Edits to a nanobody against UPF0235 protein KDK74_05485

The target was UPF0235 protein KDK74_05485 from Opitutaceae, and the starting design was a 125-residue nanobody (VHH). Every structure and outcome here came from computation, and no affinity was measured.

Target sequence: MNSCLITIKAVPNAARSEIIGWMGDVLKVRLKAPPVDGKANAELCRFLAATLGLPKSAVTLATGGSSREKRVRIEDLTLDEVHRQITRP

Starting design: QVQLQESGGGLVQPGGSLRLSCAASGFTDSIRIMGWFRQAPGKEREFVAASFRVISRTNYADSVKGRFTISTDNAKNTVYLQMNSLNSGDTAVYYCAAKTPGRGGIYWEEGYDYWGQGTQVTVSS

This is the structural model for those sequences.
Amino acid sequence: MNSCLITIKAVPNAARSEIIGWMGDVLKVRLKAPPVDGKANAELCRFLAATLGLPKSAVTLATGGSSREKRVRIEDLTLDEVHRQITRP
Amino acid sequence: QVQLQESGGGLVQPGGSLRLSCAASGFTDSIRIMGWFRQAPGKEREFVAASFRVISRTNYADSVKGRFTISTDNAKNTVYLQMNSLNSGDTAVYYCAAKTPGRGGIYWEEGYDYWGQGTQVTVSS
């Protein structure tokens, strides 16, 4: 129904997965995963789904599989809803 | 700071129902999720249900799906847990929890910033 694409700048090899914040329309995310063999990509999608309360299948990598800048498709939420949910006041 | 106060626990027979309530007070503007965890003796706290405040979503643990319903009254900063078809596996202390944005997922206790004192639910014949 509703969906959005979010540009992610991923920082792998972190001690824990966490949202750093927004730089314009780019969401910076630390990931507890190495940047090899799709592990960081899988962790990015898992982490965002868990953060937003979405099923695993609702967060998928659209582009940027081998890049630190990635596009992620999020089902069932608009971009504004994602912003409101994860932005620190 | 935020204070959470649970109520509604008690003793119930198998197959019975209870409704838990949790009222939030204090500086609640940053709360994005209110939810319930439970802890049986000798076990870790486990996720039960969550309700999102600024987006229209609810999530349930598989073990309670279809039997428990979370709902909210945002005007009263209150979350409810309607528990139906209770069985002995539901016996636990139930904790209300509140989560602010940005950190961690919804399914684990370390993602939540505020906790109530707990209310005991006992299912026994």

Residues are numbered sequentially along each chain, with no antibody numbering scheme. In the starting model, CDR1 met the target's C-terminal end: Ser30 lay against target Pro89, and Arg32 hydrogen-bonded to the backbone of target Arg84. In CDR2, Phe52, Val54 and Ile55 gathered around the target helix carrying Glu81, Arg84 and Gln85, while Arg57 and Asn59 bonded to the backbone of target Gly53. In CDR3, Pro101 rested on target Ile86, Thr87 and Arg88, and Ile106 and Tyr107 met target Ala50 on another helix. Each variant was made from the best design so far, called the reference, and compared with it.

Variant 1. Gly102→Phe was predicted to underperform the reference. This CDR3 glycine had only grazed target Ile19 and Arg88. A phenyl ring offered more hydrophobic surface, but the variant could not be placed reliably on the target, perhaps because the loop as it stood could not accommodate the ring. The starting design remained the reference.

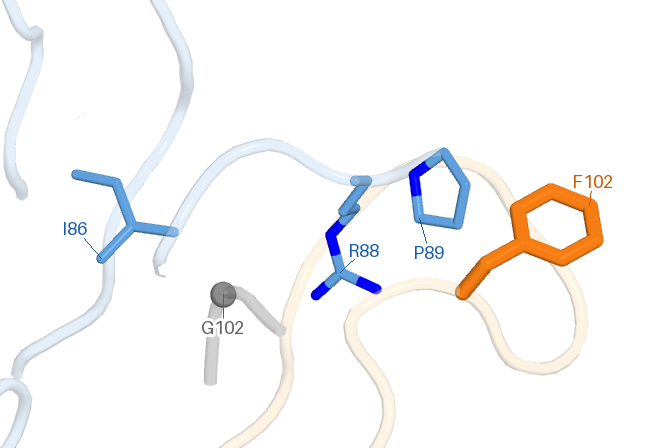
Gly102→Phe overlaid on the earlier pose, with the old side chain gray, the new one orange and target Ile86, Arg88 and Pro89 blue. In every panel, a dashed line is a polar contact in that particular model; only those that persist from model to model count as bonds in the text.

Variant 2. Ile33→Val + Ile55→Met appeared strongly detrimental to predicted binding. Ile33 in CDR1 had only brushed target Gln85, whereas Ile55 in CDR2 had nestled against target Leu77, Glu81 and Gln85. No dependable binding mode emerged. Flexible methionine may have fitted less snugly than branched isoleucine, but the edits were not separated, and both were dropped.

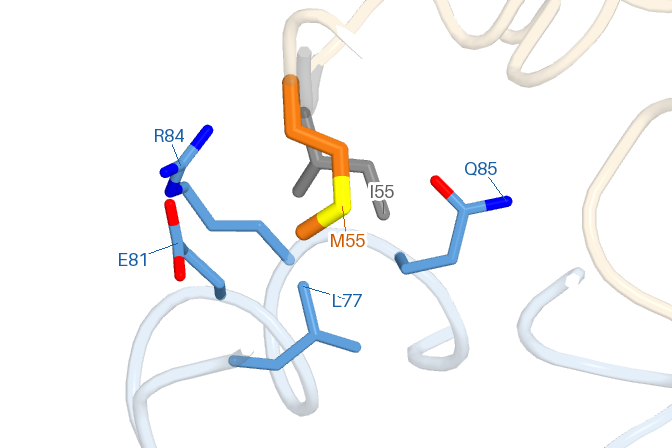
Ile55→Met overlaid on the earlier pose, near target Leu77, Glu81, Arg84 and Gln85.

Variant 3. Introducing Pro101→Ala + Gly102→Phe increased the binder's predicted affinity. Ala101 gave up most of proline's contact with target Ile86, Thr87 and Arg88. Phe102 settled against target Ile19, Ile86 and Arg88 and formed a backbone-to-backbone hydrogen bond with Ile19, a strand residue. Binder Gly104 paired likewise with target Ser17. Binder Arg57 gained a bond to the backbone of target Leu52, while Arg32 lost its bond to target Arg84 and reached target Pro89. Since Phe102 alone had fared worse, removing the rigid proline probably let the loop seat the ring. This became the reference.

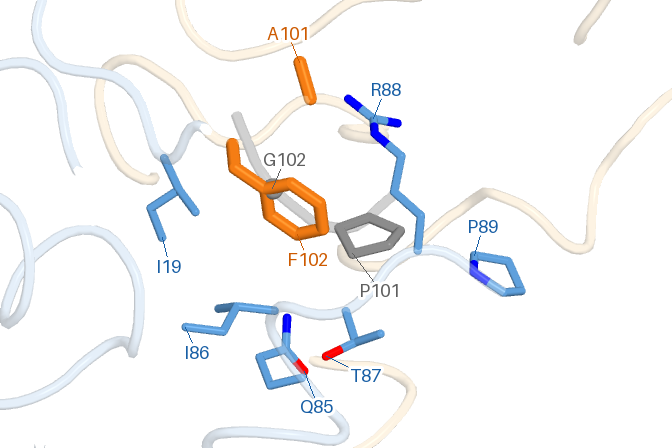
Pro101→Ala + Gly102→Phe, with target Ile19 and Gln85 through Pro89.

Variant 4. Phe102→Tyr + Arg103→Lys fell far short of the reference in prediction. Tyrosine added a polar hydroxyl to a ring that had lain between the target's isoleucines. Arg103 had rested on target Arg16 and Glu18, and lysine kept its positive charge, which was at odds with Arg16. The docking became uncertain, leaving each edit's share unknown, and neither was kept.

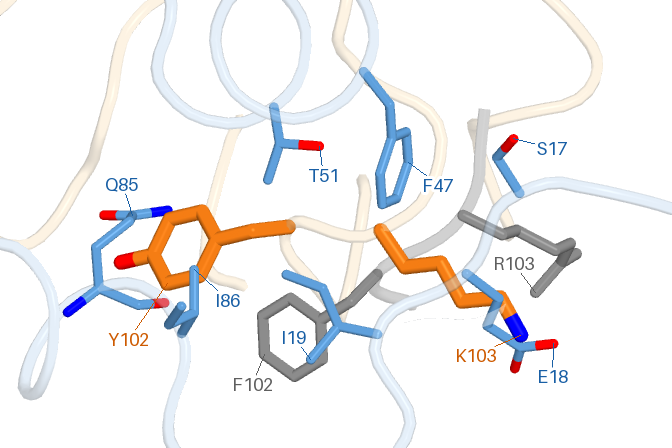
Phe102→Tyr + Arg103→Lys overlaid on the earlier pose, near target Ser17, Glu18, Ile19, Phe47 and Ile86.

Variant 5. Gly105→Ser looked highly unfavorable for predicted binding. This CDR3 glycine had skimmed target Phe47, Ala50 and Thr51, and with serine no reliable complex was found. Such light contacts did not explain the loss, though the loop may have needed glycine's small size or backbone freedom beside that helix. Gly105 stayed.

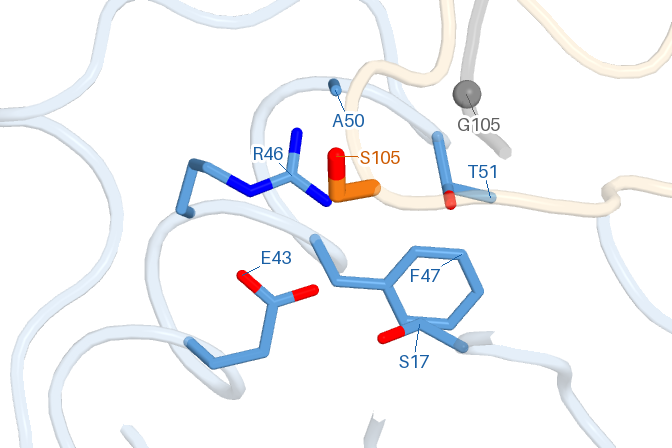
Gly105→Ser overlaid on the earlier pose, near target Phe47, Ala50 and Thr51.

Variant 6. Introducing Arg32→Tyr + Ile55→Tyr sharply decreased predicted affinity. Arg32 had bonded to the backbone of target Thr87 and lain against target Pro89, and Ile55 had sat on target Leu77, Glu81 and Gln85. The variant had no well-defined position on the target. Either the loss of arginine's hydrogen-bond donors or the extra bulk at position 55 could have been responsible, and the pair was discarded.

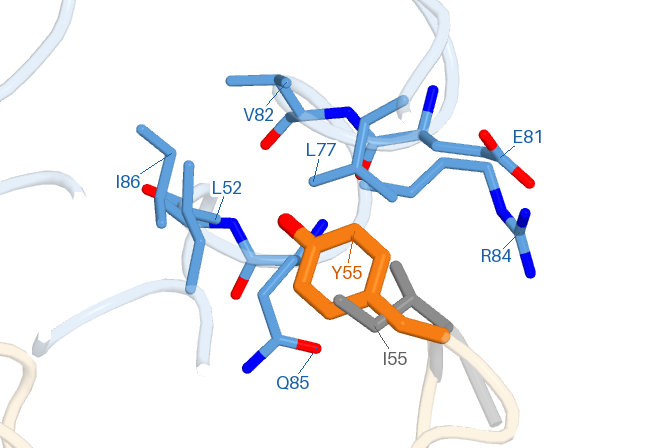
Ile55→Tyr overlaid on the earlier pose, near target Leu52, Leu77, Glu81 and Gln85.

Variant 7. Phe102→Gly + Arg103→Pro ranked far below the reference in prediction. Glycine removed the ring that had covered target Ile19 and Ile86. Proline replaced the side chain facing target Arg16 and Glu18 and restricted the backbone beside the bond to target Ile19. Either could have unseated CDR3, and no trustworthy arrangement was obtained. The reference was unchanged.

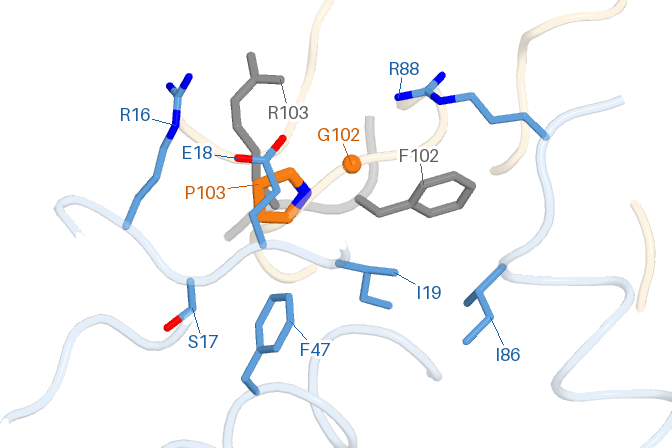
Phe102→Gly + Arg103→Pro overlaid on the earlier pose, near target Arg16 through Ile19, Ile86 and Arg88.

Variant 8. Ile55→Val + Arg103→His appeared very harmful to modelled binding. Valine shortened the side chain that had reached target Leu77, Glu81 and Gln85. Histidine, mostly neutral, should have eased repulsion from target Arg16, but was also shorter than the arginine that had lain across Arg16 and Glu18. With no credible pose to inspect, the cause stayed unresolved, and both edits were set aside.

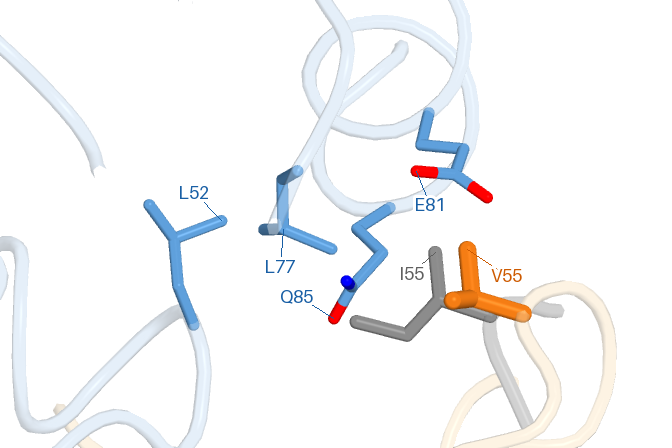
Ile55→Val, with target Leu52, Leu77, Glu81 and Gln85.

Variant 9. Introducing Phe52→Tyr greatly lowered predicted affinity. The binder's Phe52, in CDR2, had been tucked against target Thr51, Leu52, Gly53 and Gln85. Adding only a hydroxyl left the complex poorly defined, which suggested that the site lacked either room or a hydrogen-bond partner for it. Phe52 was retained.

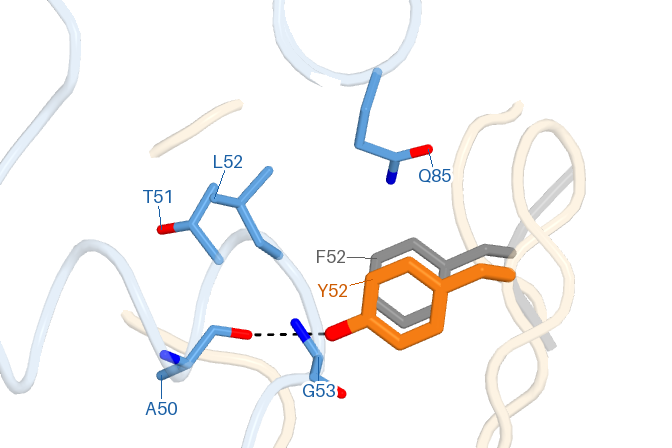
Phe52→Tyr, with target Ala50, Thr51, Leu52, Gly53 and Gln85.

Variant 10. Arg57→Leu + Ile106→Val was predicted to underperform the reference by a wide margin. Arg57 had bonded to the backbones of target Leu52 and Gly53 and touched target Leu54. Ile106 had bonded to target Ala50 through its own backbone, which valine could also do in principle. The variant did not dock convincingly. Leucine's inability to make side-chain hydrogen bonds was the likelier cause, though it was not tested alone, and neither edit was kept.

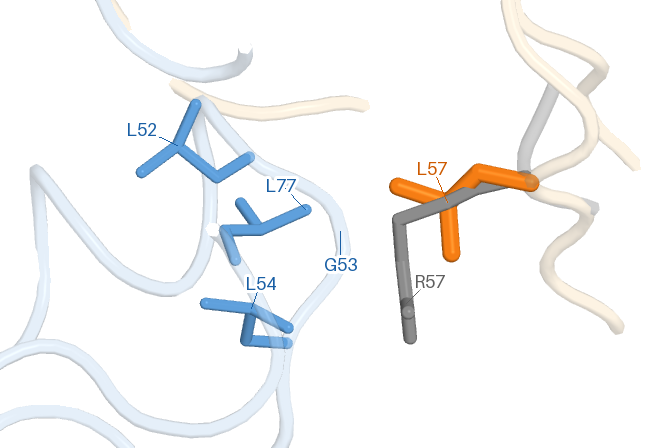
Arg57→Leu overlaid on the earlier pose, near target Leu52, Gly53, Leu54 and Leu77.

Variant 11. Phe102→Tyr appeared severely detrimental to predicted binding. Phenylalanine had lain against target Ile19, Ile86 and Arg88, and tyrosine yielded no reliable placement. This edit alone was therefore enough to account for variant 4. The hydroxyl probably made the ring too long or too polar for that largely hydrophobic patch. The reference stood.

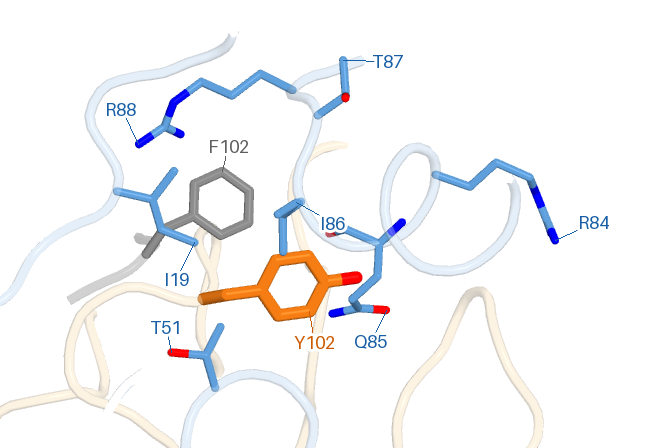
Phe102→Tyr overlaid on the earlier pose, near target Ile19, Thr51, Ile86 and Arg88.

Variant 12. Introducing Phe102→Gly + Tyr107→Pro reduced predicted affinity. Gly102 lost the backbone bond and packing at target Ile19, keeping only a faint contact with target Arg88. Pro107 had no consistent contact, and binder Trp108 took Tyr107's place on target Ala50. Binder Arg32 left target Pro89 and bonded to target Arg84 again, while binder Val54 lost its bond to Arg84 and Phe52 lost target Gln85. The loosening thus extended beyond CDR3, and the pair was dropped.

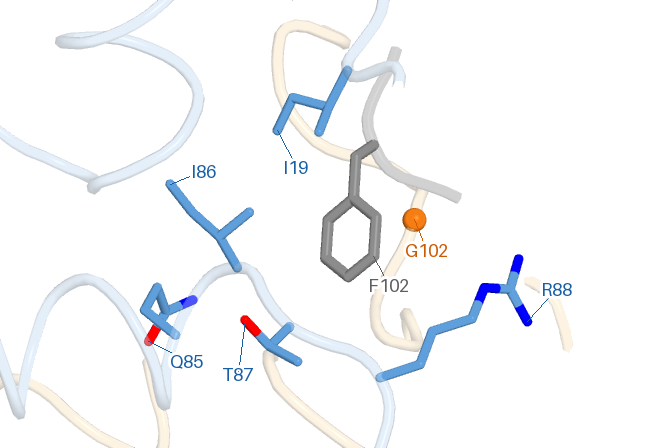
Phe102→Gly, with target Ile19, Gln85, Ile86, Thr87 and Arg88.

Variant 13. Arg103→Tyr was predicted to outperform the reference. Tyrosine lay against target Arg16 and Glu18 as arginine had, but without placing a positive charge beside Arg16. Relief of that repulsion probably outweighed the loss of binder Gly104's bond to target Ser17 and of binder Arg32's contact with target Pro89. This became the reference.

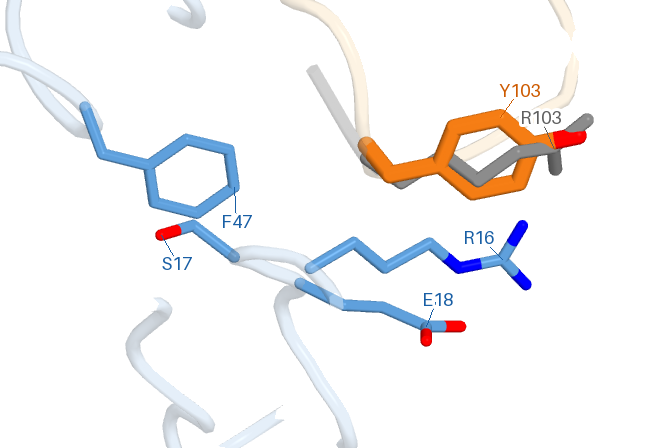
Arg103→Tyr, with target Arg16, Ser17, Glu18 and Phe47.

Variant 14. Arg32→Asn + Val54→His looked strongly unfavorable for modelled binding. Arg32 had rested on target Gln85 and bonded to the backbone of target Thr87. Binder Val54 had lain against target Arg84 and bonded to it through its backbone. No clear binding mode remained. Asparagine may have been too short or histidine too bulky, and neither was carried forward.

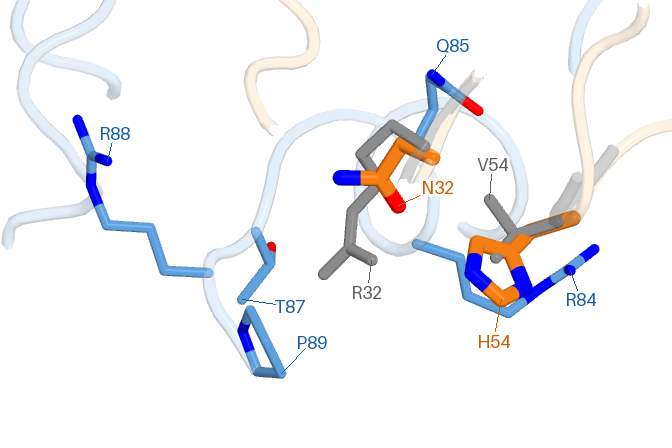
Arg32→Asn + Val54→His overlaid on the earlier pose, near target Arg84, Gln85, Thr87, Arg88 and Pro89.

Variant 15. Introducing Phe102→Gly cut predicted affinity steeply. Without the ring against target Ile19, Ile86 and Arg88, the binder could not be positioned with confidence. This single edit indicated that Ala101 and Tyr103 were not sufficient, and that the side chain at 102 probably anchored the loop for its backbone bond to target Ile19. The reference was retained.

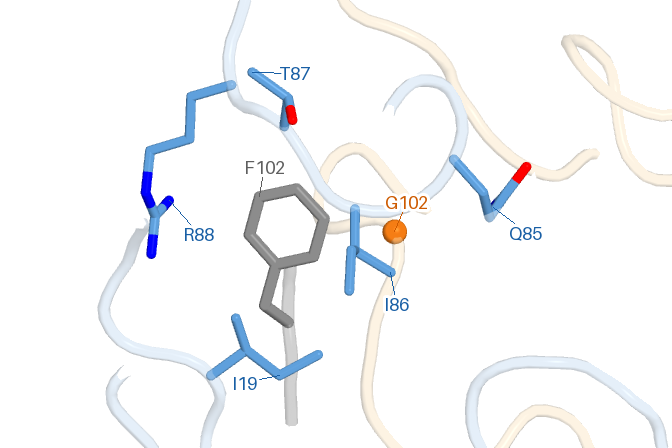
Phe102→Gly overlaid on the earlier pose, near target Ile19 and Gln85 through Arg88.

Variant 16. Ile33→Val + Phe102→Leu ranked above the reference in prediction. Leu102 preserved the backbone bond to target Ile19 and the packing on target Ile19, Ile86 and Arg88, so an aromatic ring was not required. Val33 still brushed target Gln85 but no longer target Thr51, and binder Arg57 lost its bond to target Leu52. These contacts did not explain the gain, and neither edit could be credited alone. Tolerance of Val33 here did point toward Met55 as the problem in variant 2. This became the reference.

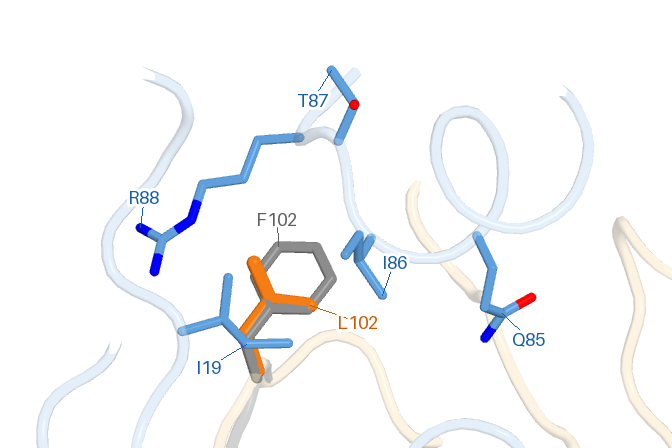
Phe102→Leu, with target Ile19, Gln85, Ile86, Thr87 and Arg88.

Variant 17. Leu102→Gly + Tyr103→Pro appeared highly detrimental to predicted binding. Gly102 lost the bond to target Ile19 and only grazed target Arg88. Pro103 traded tyrosine's packing on target Arg16 and Glu18 for glancing contacts with Glu18, Ile19 and Arg88, and binder Phe52 lost target Thr51. CDR3 had largely released the target strand, and both edits were rejected.

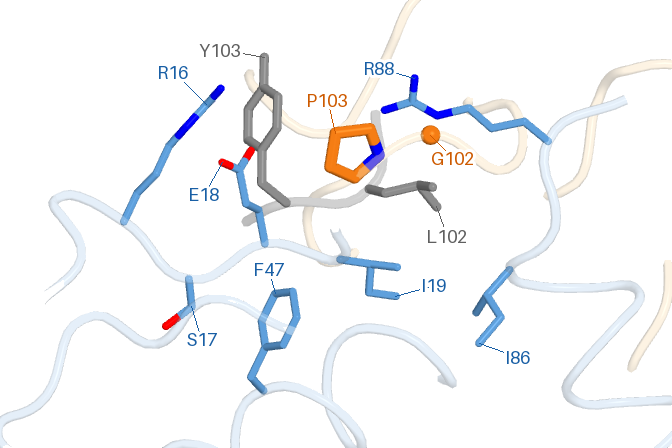
Leu102→Gly + Tyr103→Pro, with target Arg16 through Ile19, Phe47, Ile86 and Arg88.

Variant 18. Introducing Tyr103→Ile left predicted affinity about unchanged. Isoleucine also lay against target Arg16 and Glu18. Binder Gly104 regained its bond to target Ser17, while Arg32 lost target Gln85 and Leu102 lost target Arg88. The tie suggested that uncharged bulk mattered more here than tyrosine's ring or hydroxyl. Tyr103 was kept.

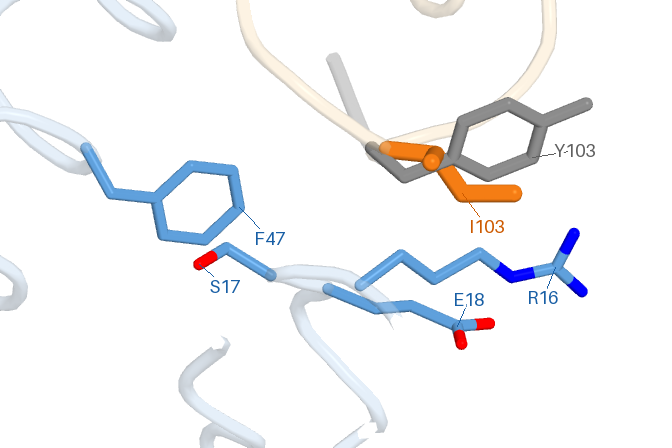
Tyr103→Ile, with target Arg16, Ser17, Glu18 and Phe47.

The best design was variant 16, carrying Ile33→Val + Pro101→Ala + Phe102→Leu + Arg103→Tyr, where position 102 had begun as glycine. It was predicted to bind far better than the starting design, although confidence in its modelled interface was only moderate.

Final design: QVQLQESGGGLVQPGGSLRLSCAASGFTDSIRVMGWFRQAPGKEREFVAASFRVISRTNYADSVKGRFTISTDNAKNTVYLQMNSLNSGDTAVYYCAAKTALYGGIYWEEGYDYWGQGTQVTVSS

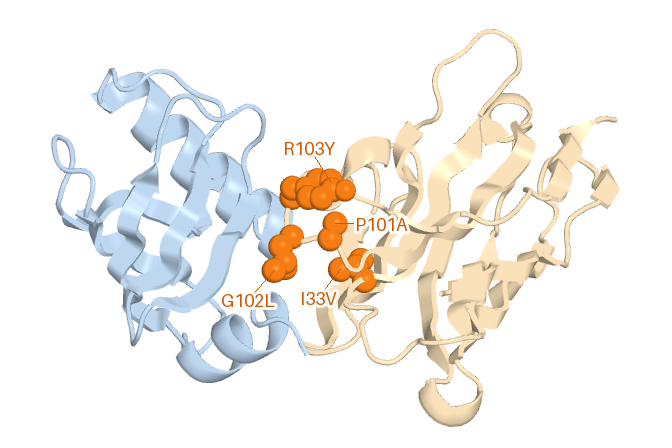
The final complex, with the target pale blue, the binder pale orange and side chains that differ from the start as orange spheres.

The predictions favored a CDR3 held against the target's strand. Binder position 102 called for a nonpolar side chain, leucine or phenylalanine, covering target Ile19 and Ile86 while its backbone bonded to Ile19. Phenylalanine helped only once Ala101 had replaced proline. Position 103 favored a sizeable uncharged residue, tyrosine or isoleucine, over target Arg16 and Glu18. Gly105 was best left alone, next to Ile106 and Tyr107 on target Ala50.

The rest of the modelled interface relied on hydrophobic Phe52, Val54 and Ile55 around the target's Glu81–Gln85 helix, and on Arg32, Arg57 and Asn59 bonding to target backbone at Thr87 and Gly53. Every variant that altered 32, 54, 55 or 57 fared far worse, though always with a second edit present. The clearest things to avoid, by these predictions, were tyrosine at 52 or 102, glycine at 102, serine at 105 and a positive charge beside target Arg16.